Engineer: This site mixes an aromatic ring, charged side chains and strand backbone, so a binder has to cover nonpolar surface while satisfying the polar groups beside it. The target is a Chlorobiaceae protein containing a calcium/calmodulin-dependent protein kinase II association domain, and the binder is a nanobody.

Target sequence: MTHFKTAEEILFGWVTRVCSANPDEIAALYHENAVLIPTFSPHTVMGPVAIREYFAQLATREGMGVRLHSKALRKHILSDSISTISGIYSFEFEVDGVLLSFPSRFSFVVDITQPKPIIHHHSSQVPRNLS

Starting nanobody: EVQLVESGGRLVRTGGSLRLSCAASGRTFSIDFMGWFRQAPGKEREVVAAINRSLNVTWHADFVKGRFTISRDNAKNTVYLQMNSLKPEDTAVYYCAASDQTGIFKVIKYWGQGTQVTVSS

In silico complex, binder last:
Amino acid sequence: MTHFKTAEEILFGWVTRVCSANPDEIAALYHENAVLIPTFSPHTVMGPVAIREYFAQLATREGMGVRLHSKALRKHILSDSISTISGIYSFEFEVDGVLLSFPSRFSFVVDITQPKPIIHHHSSQVPRNLS
Amino acid sequence: EVQLVESGGRLVRTGGSLRLSCAASGRTFSIDFMGWFRQAPGKEREVVAAINRSLNVTWHADFVKGRFTISRDNAKNTVYLQMNSLKPEDTAVYYCAASDQTGIFKVIKYWGQGTQVTVSS
């Protein structure tokens, strides 16, 4: 679909698509052989059908969105086409009118030559702050 | 505080073009997100295109892909939406939006008053 020029474009596109709650548009970013290790499932999720279904379930949450902490990003250029981009974002949704926030550490591995550029996505909730 | 002033909305024929402008003023140094939303009668407000300042990247919704382009002035206080190949479905009030955070659209801090775009068949 869209040809991305940078890992940052892919990340911003992902954030915006999750906030628009369109599982087909989100899944379209993932390579056919992509691996997702998601925040809200104990299972590794592989391939566009399963990835679509994961985000479809996530989209059922009231007010589901992602807030990117754009100042915390780290990028590594691995080759002319392969990069990693990592950082923190927070999944947020409402329960009984209260917006809950789930900060998550993430890493994407992306190939900018691919129309479906995400080849690996690891996302894990940060430890809960007890204080 | 931040003020957003949109301009450029008008009546245009199907297939025509428009350019919307949004000038931001005030304490704009904290703004990380700027974008365009639209709301058609009886529909929910939806994001059309967005730009992230810190990452220097843009995004466009699939329903406007290839037709609309968000851009910004080198001065960094004005964003534009170039709208080409307009269809009657594009008829809506277009709102400029800004936030100090990228992502959650329900927590947009600053909205413009909106500019009407009407596309006649």
């Amino acid at each position: 679909m869209t040809h991305f020029k940078t890992a940052e474009e892919i990340l911003f596109g992902w954030v915006t698509r999750v906030c628009s709650a369109n599982p087909d548009e989100i899944a379209a970013l993932y390579h056919e052989n992509a691996v997702l290790i998601p925040t809200f499932s104990p299972h590794t999720v592989m391939g566009p059908v399963a990835i679509r279904e994961y985000f479809a379930q996530l989209a059922t949450r009231e007010g589901m969105g992602v807030r990117l902490h754009s100042k915390a990003l780290r990028k590594h250029i691995l080759s002319d086409s392969i990069s990693t981009i990592s950082g923190i974002y927070s999944f947020e949704f409402e329960v009984d009118g209260v917006l809950l926030s789930f900060p998550s550490r993430f890493s994407f591995v992306v190939d900018i030559t691919q129309p479906k550029p995400i080849i690996h996505h690891h996302s894990s909730q940060v430890p809960r702050n007890l204080s | 505080e931040v003020q957003l002033v949109e301009s450029g909305g008008r009546l245009v024929r199907t297939g025509g073009s428009l350019r919307l402008s949004c000038a931001a003023s005030g304490r704009t140094f904290s703004i990380d997100f700027m974008g365009w939303f639209r709301q058609a009668p009886g529909k929910e407000r939806e994001v059309v295109a967005a730009i992230n300042r810190s990452l220097n990247v843009t995004w466009h919704a699939d329903f406007v892909k290839g037709r609309f382009t968000i851009s910004r002035d080198n001065a960094k206080n004005t964003v534009y939406l170039q709208m080409n190949s307009l269809k009657p479905e594009d008829t809506a009030v277009y709102y400029c939006a800004a936030s100090d955070q990228t992502g959650i659209f329900k927590v947009i801090k600053y909205w413009g008053q909106g500019t009407q775009v009407t596309v006649s068949s």

Analyst: Both the structures and the effect of each substitution are inferred from computation, not measured. Numbering runs sequentially along each chain, without an antibody scheme. Each variant is compared with the baseline, the best design so far.

Engineer: What does A50M+K106Y do? A50 in CDR2 rests against target F12, while K106 in CDR3 touches target G63 and forms a salt bridge with E94.

Analyst: Predicted binding is far weaker, and no reliable pose emerges. Crowding at target F12 or loss of the salt bridge could be responsible, but the pair does not separate them.

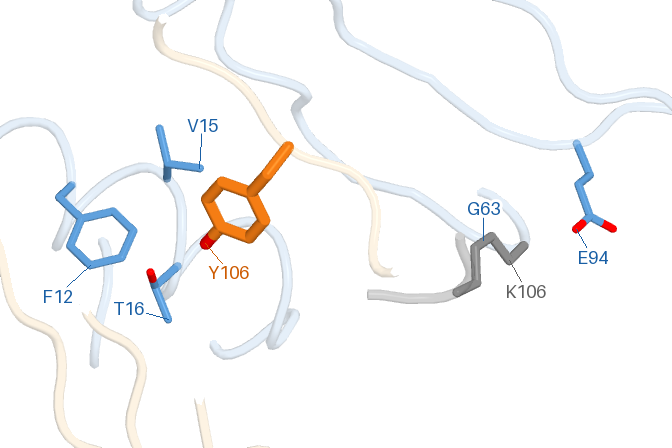
K106Y laid onto the earlier design's pose, with the old side chain gray, the new one orange and target residues, including G63 and E94, blue. Here and below, any dashes link polar atoms that lie close in one sampled model; a bond that most other predictions lack is treated as absent in the text.

Engineer: D32 in CDR1 hydrogen-bonds to target S70. What about D32S?

Analyst: The modelled interface deteriorates sharply, leaving the nanobody's placement uncertain. Serine can hydrogen-bond too, but it may lack the reach or charge needed here.

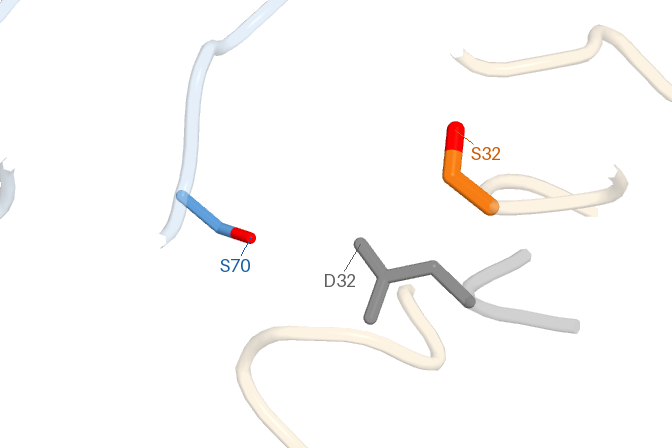
D32S beside target S70.

Engineer: D32E+N52V changes that same partner of target S70, along with a CDR2 residue lying against target F12. How does it fare?

Analyst: Predicted binding is much weaker, with no dependable pose. Glutamate keeps the charge but might overshoot the hydrogen bond, although the valine could equally be at fault.

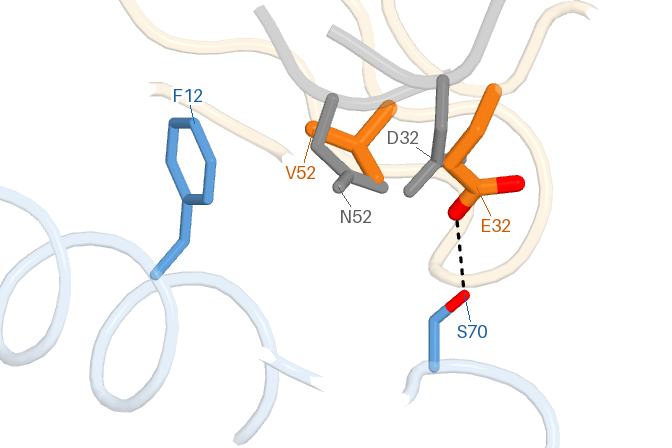
D32E+N52V with target F12 and S70.

Engineer: Q101 in CDR3 lies against target R67 and hydrogen-bonds to it. What happens with Q101W?

Analyst: The modelled interface improves, so Q101W enters the baseline. Tryptophan gives up the hydrogen bond but stays against the arginine, plausibly because an aromatic face suits its flat, positive group. Binder I104 also gains a backbone-to-backbone hydrogen bond with target V66.

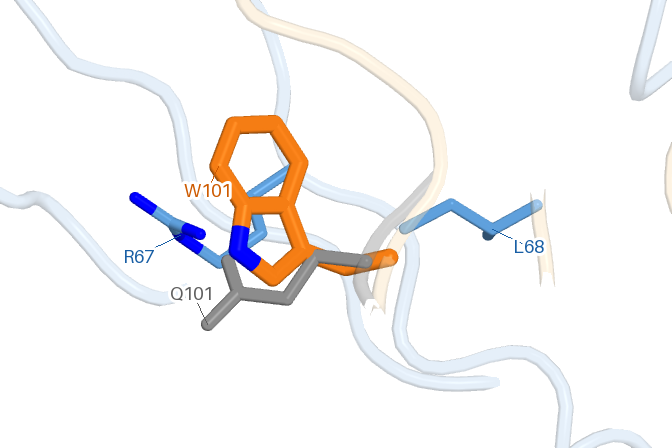
Q101W with target R67 and L68.

Engineer: And W59E? This CDR2 tryptophan covers the target's helical residues F12, G13, T16 and R17.

Analyst: Predicted binding becomes far weaker, and the pose is unresolved. Any attraction to target R17 apparently cannot replace the broad contact of the ring.

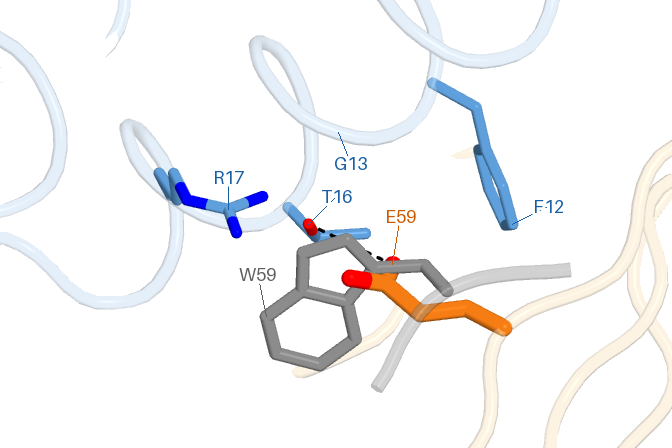
W59E with target F12, G13, T16 and R17.

Engineer: What if W59L puts a nonpolar side chain on that same patch?

Analyst: Again the modelled interface deteriorates greatly, with no trustworthy placement. Together, the two variants suggest that tryptophan's size and flat shape matter beyond hydrophobicity alone.

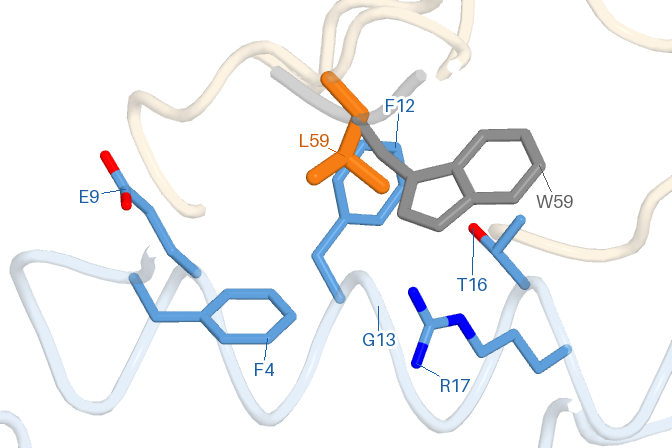
W59L among target residues including F12, G13, T16 and R17.

Engineer: T102 in CDR3 touches target F12, and its backbone hydrogen-bonds to that of target L68. How does T102F do?

Analyst: It gives much weaker predicted binding. There is no credible pose to inspect, but a phenyl ring may be too bulky where the two backbones meet.

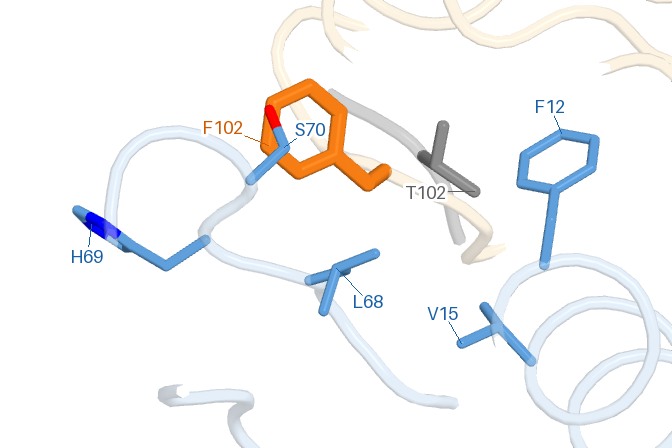
T102F near target F12, V15 and L68.

Engineer: Consider T58V+I104W. T58 in CDR2 grazes target F12. I104 contacts target G65, V66, R67 and E92, and has that backbone bond to V66.

Analyst: The modelled interface deteriorates substantially. Binder V58 still only brushes the target, whereas W104 leaves the strand contacts for target T16 and C19. Binder W59 also loses target G13. The large ring probably fits poorly along the strand, though neither substitution is tested alone.

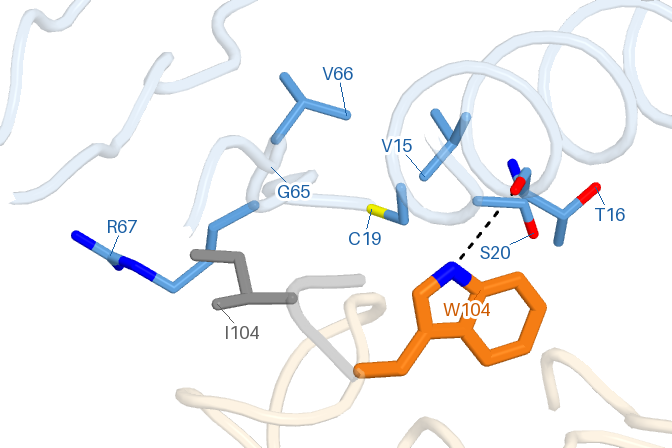
I104W with target residues including T16, C19, V66 and R67.

Engineer: What does T102K do in place of the threonine that meets target F12 and L68?

Analyst: Predicted binding is far weaker, without a settled pose. A long, charged side chain is likely hard to accommodate in these nonpolar surroundings.

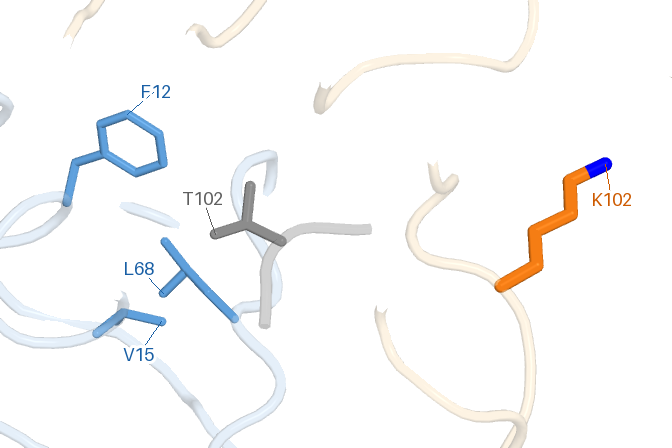
T102K laid onto the earlier design's pose, with target F12, V15 and L68.

Engineer: How about I104S, replacing the isoleucine against target G65, V66, R67 and E92?

Analyst: Predicted binding is stronger, and I104S joins Q101W in the baseline. Serine keeps contact with target G65 and hydrogen-bonds to the backbone of G63, although the V66 bond is gone. A small residue may let the loop settle more comfortably.

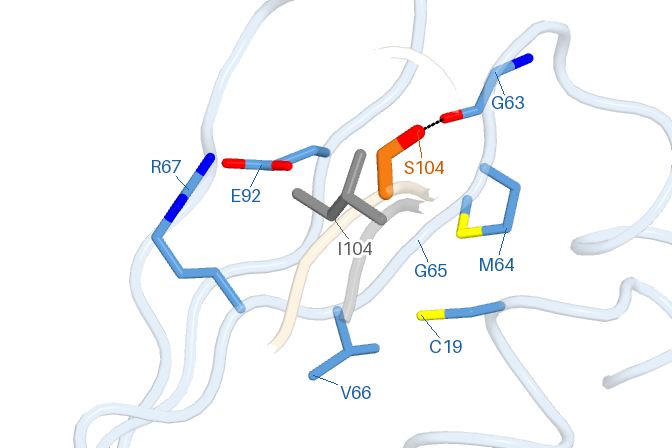
I104S with target residues including G63, G65 and V66.

Engineer: T102V+S104G removes two hydroxyls. T102 now touches target F12 and V15 and keeps its backbone bond to L68, while S104 bonds to target G63. What follows?

Analyst: The modelled interface is essentially unchanged, so the baseline stays. Valine preserves the threonine's contacts, and glycine makes a backbone bond with target V66. Compact shape may matter more than either hydroxyl, though opposing effects could be cancelling.

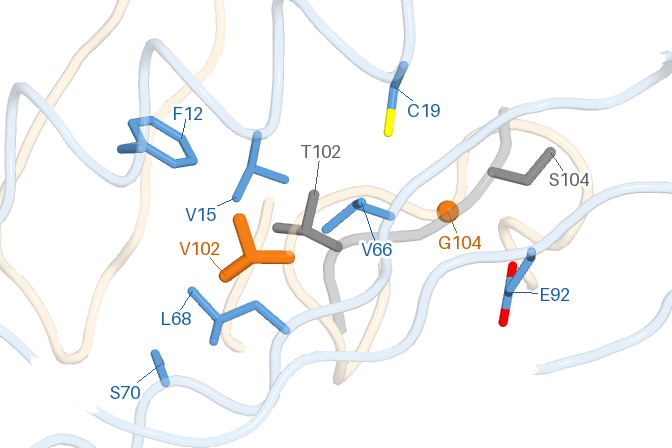
T102V+S104G with target residues including F12, V15, V66 and L68.

Engineer: And N56G+V107A? N56 in CDR2 has no consistent target contact, and V107 in CDR3 only skims target R67, E92 and L99.

Analyst: The modelled interface improves, and both substitutions are carried forward. G56 still has no regular partner, and A107 just grazes target L99. Elsewhere, binder S104 gains contact with target E92 and L99, and binder K106 with target E62. The substituted residues' own contacts do not explain the gain. Smaller side chains may let the loops adjust, but neither can take the credit alone.

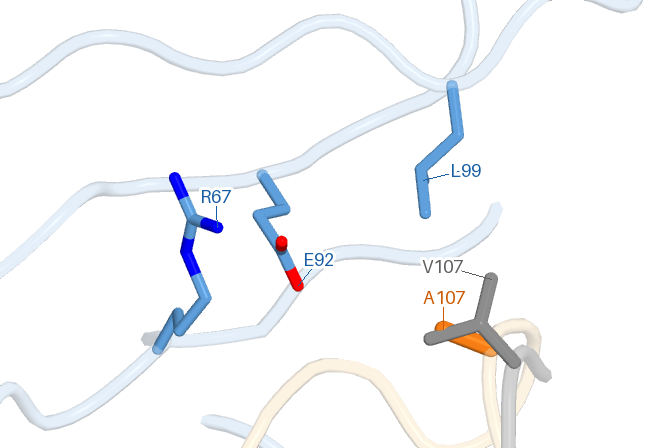
V107A with target R67, E92 and L99.

Engineer: W101 lies against target R67. What comes of W101E, which offers the arginine an opposite charge?

Analyst: Much weaker predicted binding. Glutamate makes no lasting target contact, and binder S104 loses its hydrogen bonds to target G63 and E92, although binder F105 gains target T16. Packing against the arginine, which both glutamine and tryptophan achieve, seems to help position CDR3.

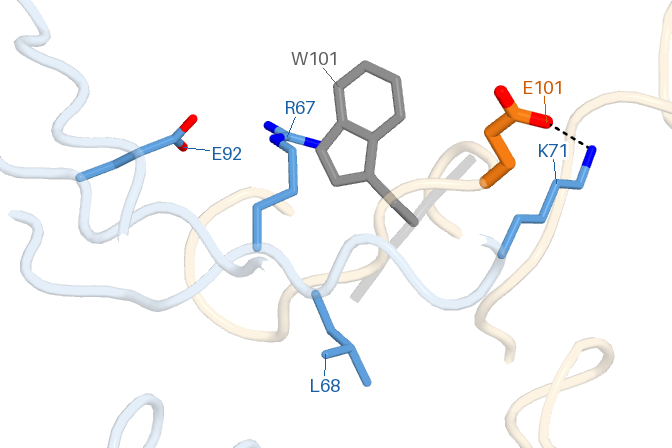
W101E with target R67, L68, K71 and E92.

Engineer: What about T102W, at the threonine touching target F12 and bonded to the L68 backbone?

Analyst: The modelled interface deteriorates severely. Tryptophan keeps the backbone bond, touches target F12 and V15, and adds hydrogen bonds to T16 and the F12 backbone. However, binder F33 loses target F12, and binder L55 loses target S70 and L73. Its bulk probably wins local contacts by displacing other loops.

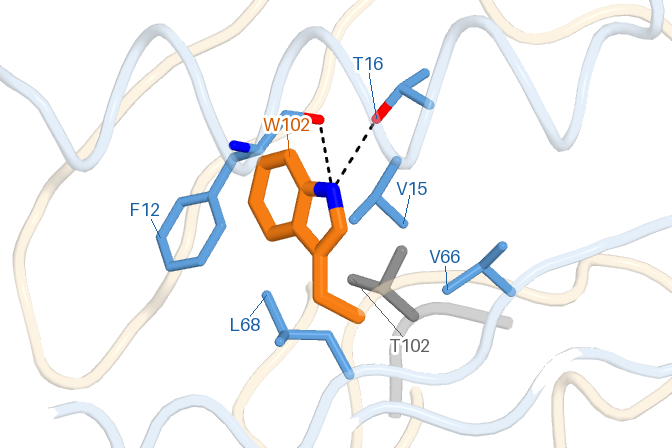
T102W with target residues including F12, V15, T16 and L68.

Engineer: In the baseline, N52 touches target F12 and hydrogen-bonds to S70. How does N52F compare?

Analyst: Predicted binding is weaker. The ring contacts target F12, L68 and S70, but S70 loses its hydrogen bonds from both binder positions 52 and 32. Binder T102 also trades its backbone pairing with target L68 for other hydrogen bonds. The added packing apparently does not repay the disturbed polar network.

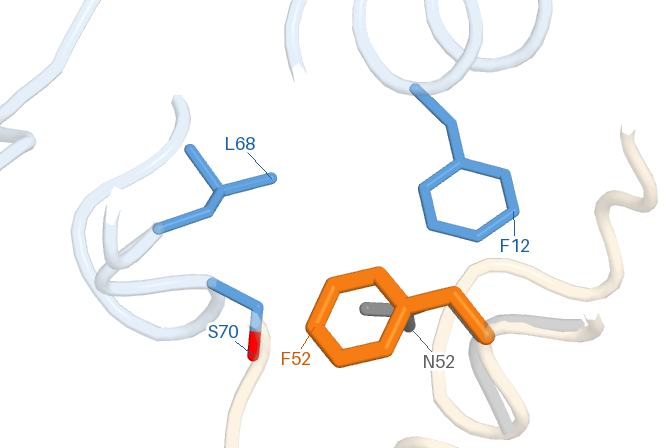
N52F with target F12, L68 and S70.

Engineer: Which design ranks highest overall?

Analyst: The one carrying N56G+Q101W+I104S+V107A. Its interface is confidently modelled, and its predicted binding is far stronger than that of the start.

Final nanobody: EVQLVESGGRLVRTGGSLRLSCAASGRTFSIDFMGWFRQAPGKEREVVAAINRSLGVTWHADFVKGRFTISRDNAKNTVYLQMNSLKPEDTAVYYCAASDWTGSFKAIKYWGQGTQVTVSS

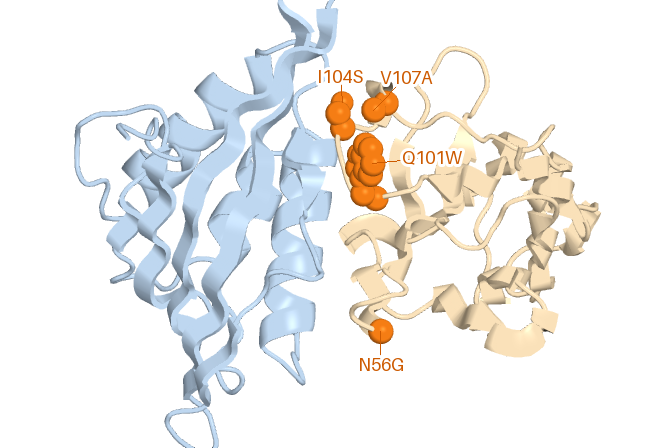
The final complex, with the target pale blue, the binder pale orange and side chains that differ from the start as orange spheres.

Engineer: What does this target want from a binder?

Analyst: The predictions favor tryptophan at binder position 59, across the target helix from F12 to R17, and at 101, against target R67. Binder F33, A50, N52, V57 and T102 also surround target F12, while binder D32, N52 and S54 supply hydrogen bonds to target S70. Binder D62 and K106 form salt bridges with target R17 and E62, respectively, though their separate value is untested.

In CDR3, the predictions prefer a compact residue at 102, threonine or possibly valine, with its backbone paired to target L68, and a small one such as serine at 104. Glycine at 56 and alanine at 107 are favored as a pair. They argue against aromatics or lysine at 102, leucine at 59, glutamate at 59 or 101, and substitutions at 32 or 52 that sacrifice the hydrogen bonds to target S70.